# Nanobody mutations against a MaoC-like dehydratase domain

A loop methionine, followed by two glycines and a proline, marked one side of a site otherwise rich in acidic strand residues. The target was the N-terminal of MaoC-like dehydratase domain-containing protein from unclassified Elusimicrobiota, possibly just one domain of it. None of these binders was made or assayed; all structures and binding effects were computed.

Target: MTVLTPAQVLAMIPQQRPMRFIEDILEIDEEHIIGTYVWKPEDCAGYSAAGLVVPPFKLIEMSAQVGSVAWCIYQMSLRIPVEEVSQLIGFFTQLEQGVFVHPVRAGETVACQGTFDGEGYFRTNKILSRVEMQVMGGPHDGLAVFSGLISGVWVPKTRSRPRAR

Starting nanobody (VHH): QVQLQESGGGLVQPGGSLRLSCTASESKGRIFITGWYRQISGKERELVARINGGSGYTDYSDSVKGRFTITRDNTKNTVYLQMNSLKRGDTAVYYCNAGFARDRELYSIWGQGTQVTVSS

Here is the predicted structure of the unmutated complex.
Amino acid sequence: MTVLTPAQVLAMIPQQRPMRFIEDILEIDEEHIIGTYVWKPEDCAGYSAAGLVVPPFKLIEMSAQVGSVAWCIYQMSLRIPVEEVSQLIGFFTQLEQGVFVHPVRAGETVACQGTFDGEGYFRTNKILSRVEMQVMGGPHDGLAVFSGLISGVWVPKTRSRPRAR
Amino acid sequence: QVQLQESGGGLVQPGGSLRLSCTASESKGRIFITGWYRQISGKERELVARINGGSGYTDYSDSVKGRFTITRDNTKNTVYLQMNSLKRGDTAVYYCNAGFARDRELYSIWGQGTQVTVSS
Repeated sequence: MTVLTPAQVLAMIPQQRPMRFIEDILEIDEEHIIGTYVWKPEDCAGYSAAGLVVPPFKLIEMSAQVGSVAWCIYQMSLRIPVEEVSQLIGFFTQLEQGVFVHPVRAGETVACQGTFDGEGYFRTNKILSRVEMQVMGGPHDGLAVFSGLISGVWVPKTRSRPRAR
Repeated sequence: QVQLQESGGGLVQPGGSLRLSCTASESKGRIFITGWYRQISGKERELVARINGGSGYTDYSDSVKGRFTITRDNTKNTVYLQMNSLKRGDTAVYYCNAGFARDRELYSIWGQGTQVTVSS
């Protein structure tokens, strides 16, 4: 089994623009992940009159992409061949204990940390992670944004990929 | 400890150019966010430009768009702010800020500042 690098994990994440909300993985191992995303004006379009506030549901999606999708790819790669991981797709399944604290505005960078603290676990095809998000850098560094317990499930892709024939 | 070293400030005439640089002295954690902020005398510190070290995404305040450019040299762990078409209103102390992660902790550090003075 090959231990994936941050760049390799990022390359395997299926979400794409305009719904890709993870740009970097700062740290990743069996016990935690830290992913980041810079929020952009186009991410805020249509949500507020000024177009400057990030919709809360996109913050939830970022937490799932970091704490469920990216981290689960890493966890599975430690247990099965990367080729087999690439034939699976992850789904966000539950959010529990979600709390929004400070809003996020366009231009701000948010860091999301996922851990197994408390109720978290990984097994077979399911991950449950504690996620905590905060502003990273600048004068608002450290402001809490969102926290919760995020779960995802990994299943075989139900639609065929192009097959070599 | 990681520290930021700023350089490139100075005195310049209106319409002139300067290039600021911000170098991390050492990095055990990966530095991912670098931004330039300025403090005009009597005002609060404001964003000038920032760059994401991974994605390369850049963001500029409206007052500097088209005149200032932020770039990153990953081989030197340095971020540059090219300042063209300088105006008297650009006179300020310019500060570098960087964000990084180390051992599950998130850190943010500020440079000491470098003076830019635009006057005839």

Numbering is sequential along each chain, without an antibody scheme. Every mutation was in the nanobody and was compared with the baseline, the best design up to that point.

## p.Asn97Val

In simulations of the complex, p.Asn97Val was predicted to bind less favorably than the baseline. Asn97 in CDR3 had hydrogen-bonded to the backbone of target Gly138. Valine, whose side chain cannot do that, made no lasting contact, and framework Trp110 also lost Gly138.

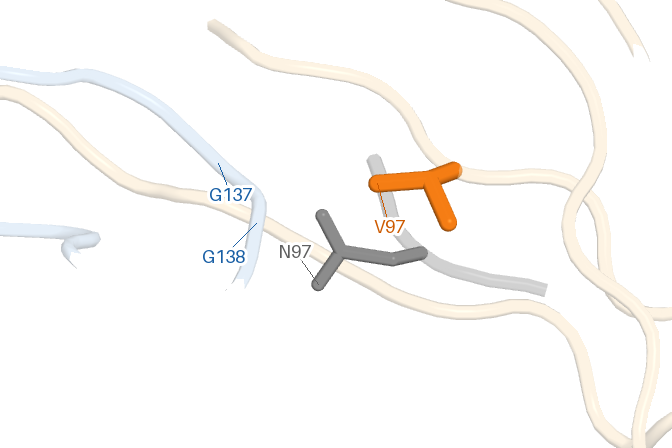
Position 97 in p.Asn97Val near target Gly137 and Gly138, with the old side chain gray, the new one orange and target residues blue. Here and below, any dashes link polar atoms that lie close in one sampled model; a bond that most other predictions lack is treated as absent in the text.

## p.Asp59Gly

For p.Asp59Gly, we expected much weaker binding than the baseline's. Asp59 in CDR2 had only grazed target Gly107, yet the mutant could not be placed reliably on the target. So slight a contact did not explain the loss.

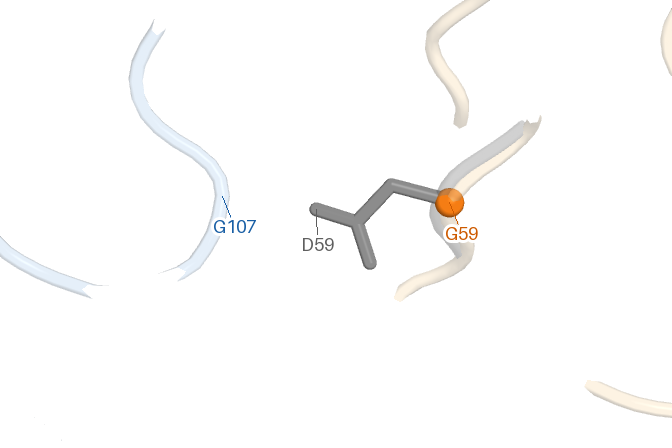
The p.Asp59Gly mutant laid onto the earlier pose, near target Gly107.

## p.Gly99Ala

The flag on p.Gly99Ala was a possible gain in predicted affinity. Gly99 in CDR3 had scarcely reached target Met136, whereas alanine rested against it. The added methyl group probably filled a small gap beside the greasy methionine side chain. This mutant became the baseline.

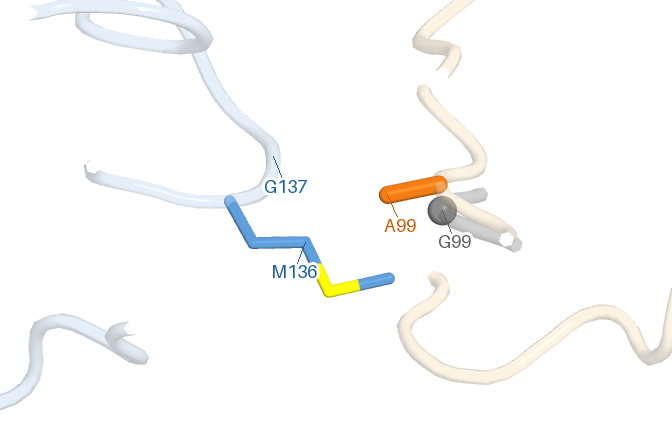
Position 99 in p.Gly99Ala, with target Met136 and Gly137.

## p.Ala101Tyr

With p.Ala101Tyr introduced, the predicted verdict for binding was severe impairment. Ala101 in CDR3 had lain against target Leu26 and Glu27. Tyrosine left Leu26, hydrogen-bonded to Glu27 and His32, and reached Ile34. However, binder Asp103 and Arg104 lost their backbone hydrogen bonds to target Glu27, and Arg104 its bond to Gln113. The bulky ring seemed to cost the loop more than it contributed.

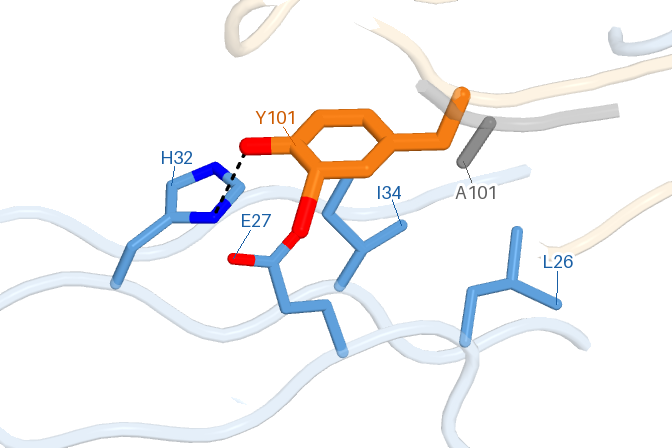
Position 101 in p.Ala101Tyr, with target Leu26, Glu27, His32 and Ile34.

## p.Asn52Asp/p.Glu105Gln

The p.Asn52Asp/p.Glu105Gln mutant was predicted to bind more favorably than the baseline. In CDR2, Asp52 kept asparagine's contact with target Val38 but brought a negative charge near Glu23, normally a liability. Position 105 in CDR3 had no persistent contact in either form. The contacts did not explain the gain, and neither mutation could be credited alone. Both were carried forward.

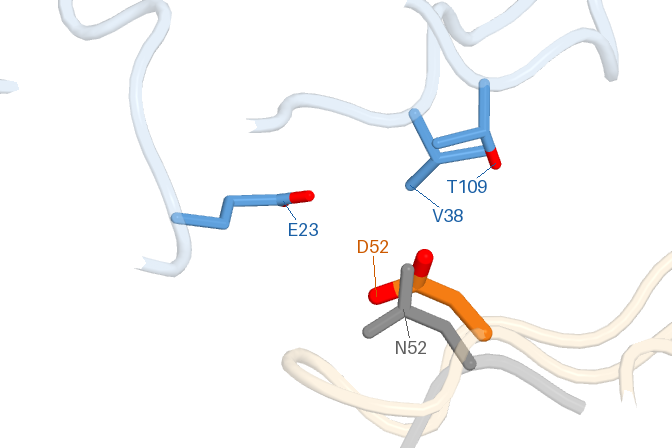
The p.Asn52Asp mutation, with target Glu23, Val38 and Thr109.

## p.Gly29Ser

We expected p.Gly29Ser to bind on par with the baseline. Neither glycine nor serine at this CDR1 position engaged the target steadily, so the small polar side chain apparently had little to affect. Gly29 stayed.

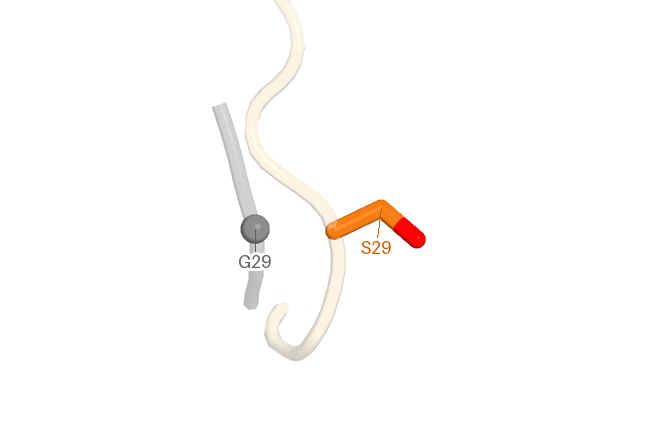
Position 29 in p.Gly29Ser, with no target residue close enough to draw.

## p.Tyr57Ser

Modelling flagged p.Tyr57Ser for a possible large affinity loss. The CDR2 tyrosine had covered target Val38 and Lys40, and serine held neither. Binder Arg50 picked up Val38, while Asp52 traded Val38 for Glu23. This reshuffling apparently could not replace a broad ring lying over valine and lysine carbons.

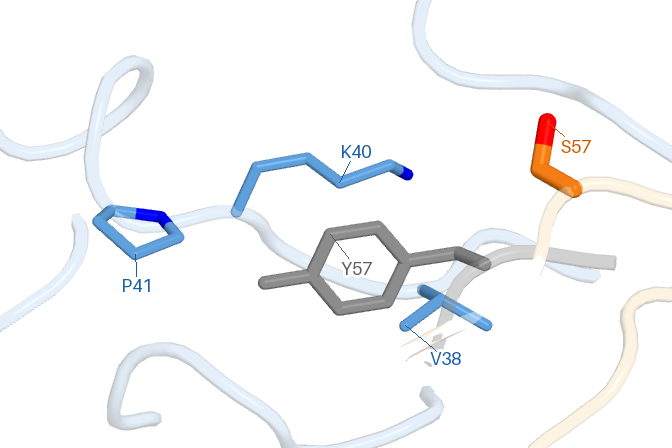
Position 57 in p.Tyr57Ser, with target Val38, Lys40 and Pro41.

## p.Ala99Met

Introducing p.Ala99Met brought a computed verdict of severe impairment. Ala99 had fitted against target Met136, but the methionine mutant gave no trustworthy binding arrangement. The space that accepted a methyl group was probably too small for a long side chain.

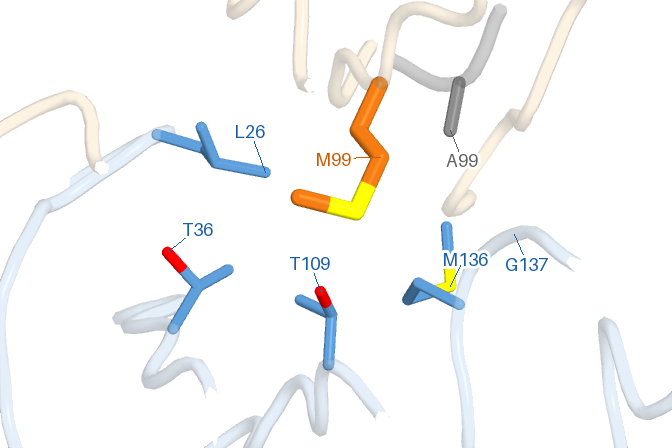
Position 99 in p.Ala99Met, with target Leu26, Thr36, Thr109, Met136 and Gly137.

## p.Arg30Lys

In simulations, p.Arg30Lys was predicted to bind about as favorably as the baseline. Lysine preserved the salt bridge from CDR1 to target Asp24, suggesting that either long, positive side chain could serve. Arg30 was retained.

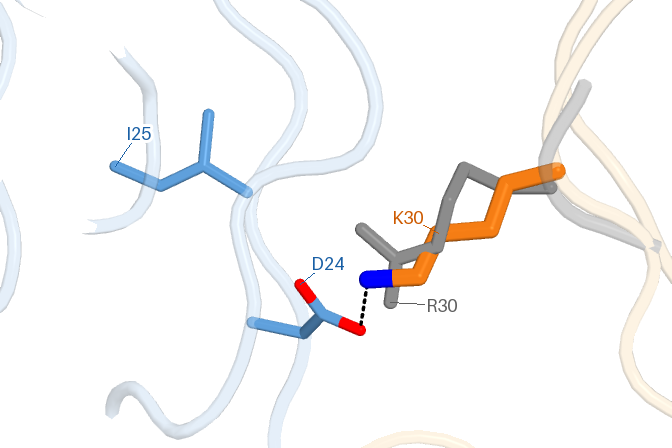
Position 30 in p.Arg30Lys, with target Asp24 and Ile25.

## p.Phe100Tyr

For p.Phe100Tyr, expected binding was level with the baseline's. Both rings at this CDR3 position merely brushed target Met136, and the added hydroxyl found no target partner. Phe100 remained.

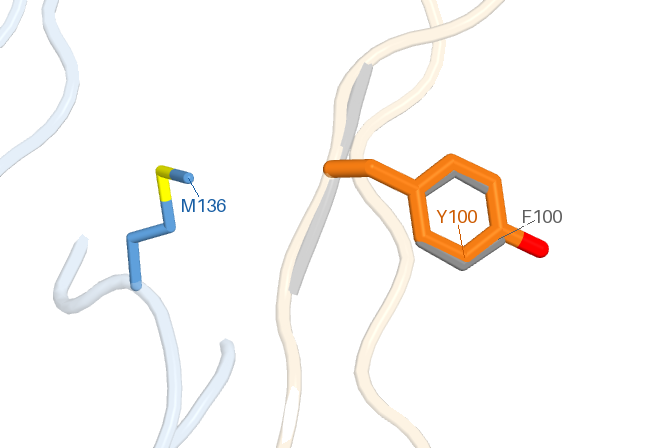
Position 100 in p.Phe100Tyr, with target Met136.

## p.Ala99Pro

A possible large loss of predicted affinity was the flag on p.Ala99Pro. Proline still met target Met136, but binder Phe32 lost Leu26, and Tyr37 lost Pro139. New contacts, including a hydrogen bond from binder Ser108 to the target Gly137 backbone, did not compensate. Proline's rigid ring and missing amide hydrogen may have altered how CDR3 sat.

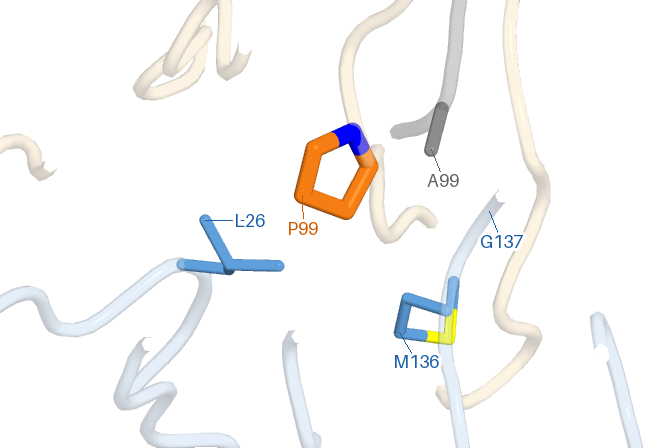
Position 99 in p.Ala99Pro, with target Leu26, Met136 and Gly137.

## p.Phe32Trp/p.Asn97Val

With p.Phe32Trp/p.Asn97Val, the predicted verdict was severe impairment. In the baseline, CDR1 Phe32 leaned on target Leu26, and Asn97 bonded to the Gly138 backbone. The mutant's placement was too uncertain to read contacts from. Val97 alone had been unfavorable earlier; the larger tryptophan may have added crowding, but was never tried separately.

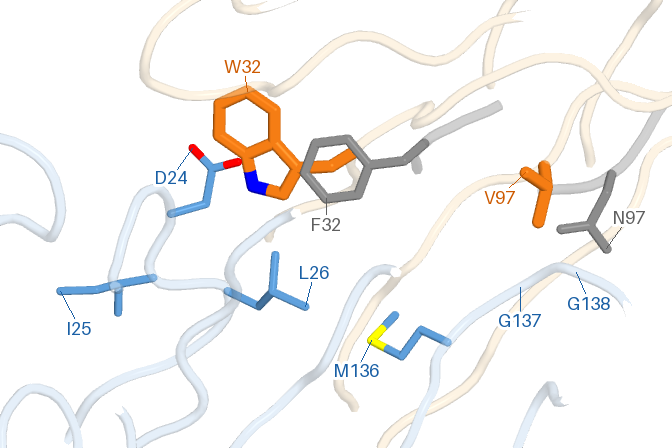
The p.Phe32Trp/p.Asn97Val mutations, with target Asp24, Ile25, Leu26, Met136, Gly137 and Gly138.

## p.Asp59Gly

Simulated on the updated baseline, p.Asp59Gly was again predicted to bind far less favorably. The faint contact with target Gly107 vanished and the nanobody shifted. Binder Arg50 lost its hydrogen bond to the Gly107 backbone, and Tyr37 lost target Pro139. Asp59 may have supported the shape of CDR2 or the position of Arg50, which flexible glycine could not.

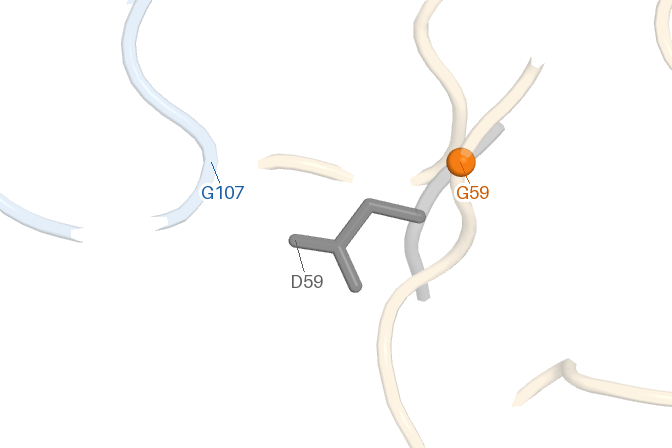
Position 59 in p.Asp59Gly, with target Gly107.

## p.Arg104Leu

We expected p.Arg104Leu to bind more weakly than the baseline. Arg104 in CDR3 had formed a salt bridge with target Glu31 and a backbone hydrogen bond to Glu27. Leucine lost both, although it kept contact with His32 and made a backbone bond to Gln113. A neutral, greasy side chain seemed a poorer match for this acidic patch.

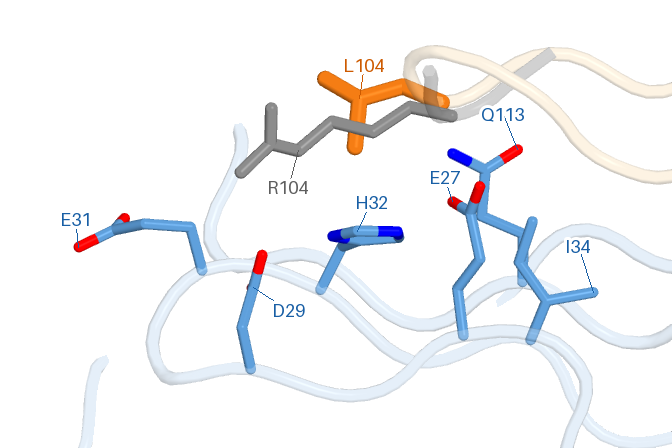
Position 104 in p.Arg104Leu, with target Glu27, Asp29, Glu31, His32, Ile34 and Gln113.

## p.Gly54Leu

The prediction flagged p.Gly54Leu as a possible large affinity loss. Gly54 in CDR2 had only skimmed target Asp24. Leucine pressed against it, while binder Ser55 lost Glu23 and Leu106 lost Met136. Hydrophobic bulk beside a carboxylate probably fitted poorly, and the loop may also have relied on glycine's backbone freedom.

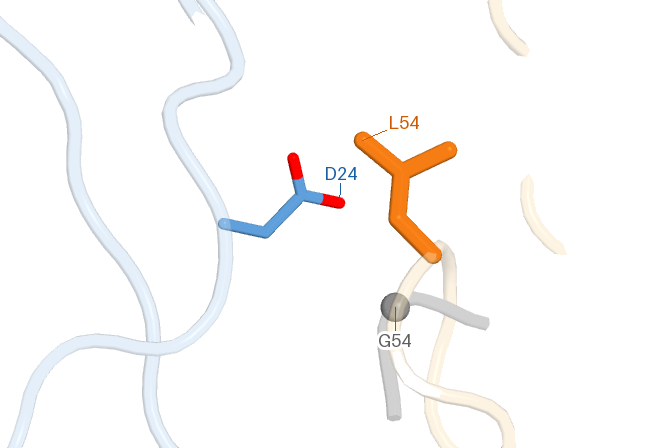
Position 54 in p.Gly54Leu, with target Asp24.

## p.Asn97Thr

Once p.Asn97Thr was introduced, the modelled verdict was impairment. The hydrogen bond to the target Gly138 backbone disappeared, and binder Trp110 lost Pro139. Threonine is polar, yet like valine it made no lasting contact, suggesting that asparagine's longer reach and amide group mattered.

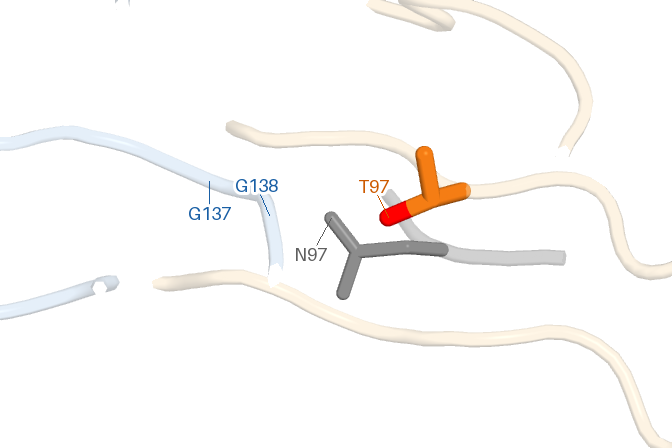
Position 97 in p.Asn97Thr, with target Gly137 and Gly138.

## p.Gly53Tyr

In simulations, p.Gly53Tyr was predicted to bind more favorably than the baseline. Neither residue at this CDR2 position touched the target steadily. Elsewhere, binder Phe32 gained Thr36 and Met136, and Arg30 gained Leu26, while Arg50 eased off Gly107 and Ala101 off Glu27. The benefit was probably indirect, perhaps through better seating of CDR1. The mutation was kept.

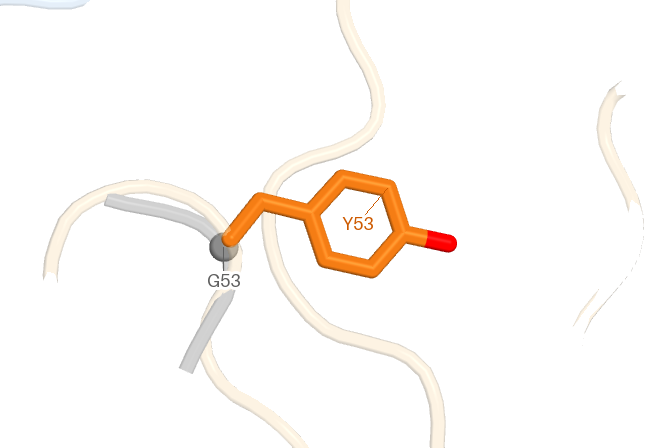
Position 53 in p.Gly53Tyr, with no target residue close enough to draw.

## The resulting design

The best design was p.Asn52Asp/p.Gly53Tyr/p.Gly99Ala/p.Glu105Gln. It had a confidently modelled interface and was predicted to bind far better than the starting nanobody.

Final sequence: QVQLQESGGGLVQPGGSLRLSCTASESKGRIFITGWYRQISGKERELVARIDYGSGYTDYSDSVKGRFTITRDNTKNTVYLQMNSLKRGDTAVYYCNAAFARDRQLYSIWGQGTQVTVSS

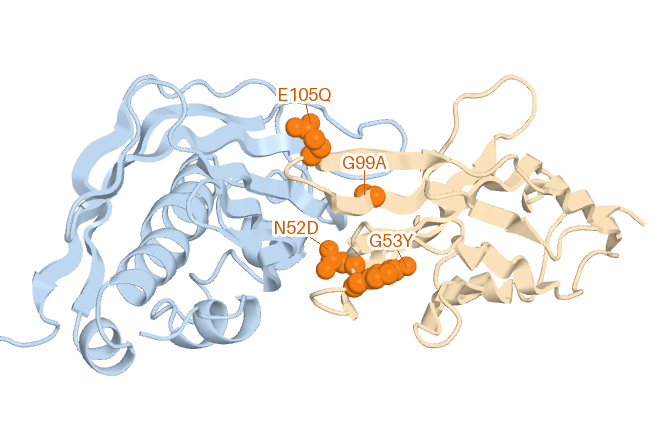
The final complex, with the target pale blue, the binder pale orange and side chains that differ from the start as orange spheres.

## What the predictions favored

The predictions favored nonpolar cover around target Met136, supplied by binder Phe32, Ile33, Ala99 and Leu106. Position 99 did best with alanine, ahead of glycine and far ahead of methionine or proline. Along the adjoining target loop, asparagine suited position 97, reaching the Gly138 backbone, while the rings of binder Tyr37 and Trp110 lay over Gly138 and Pro139.

The acidic residues favored positive partners: arginine or lysine at binder position 30 for target Asp24, and arginine at 104 for Glu31 and, in the final model, Asp29. Binder Tyr57 supplied a broad ring over target Val38 and Lys40. Asp59 and Tyr53 were favored despite little or no direct contact, and Asp52 and Gln105 only as a pair. Positions 29 and 100 tolerated the modest changes tried.

The predictions argued against bulk at binder positions 54, 99 and 101, against trimming 57 or 59, and against adding side-chain contacts at the expense of the backbone hydrogen bonds from CDR3 to target Glu27.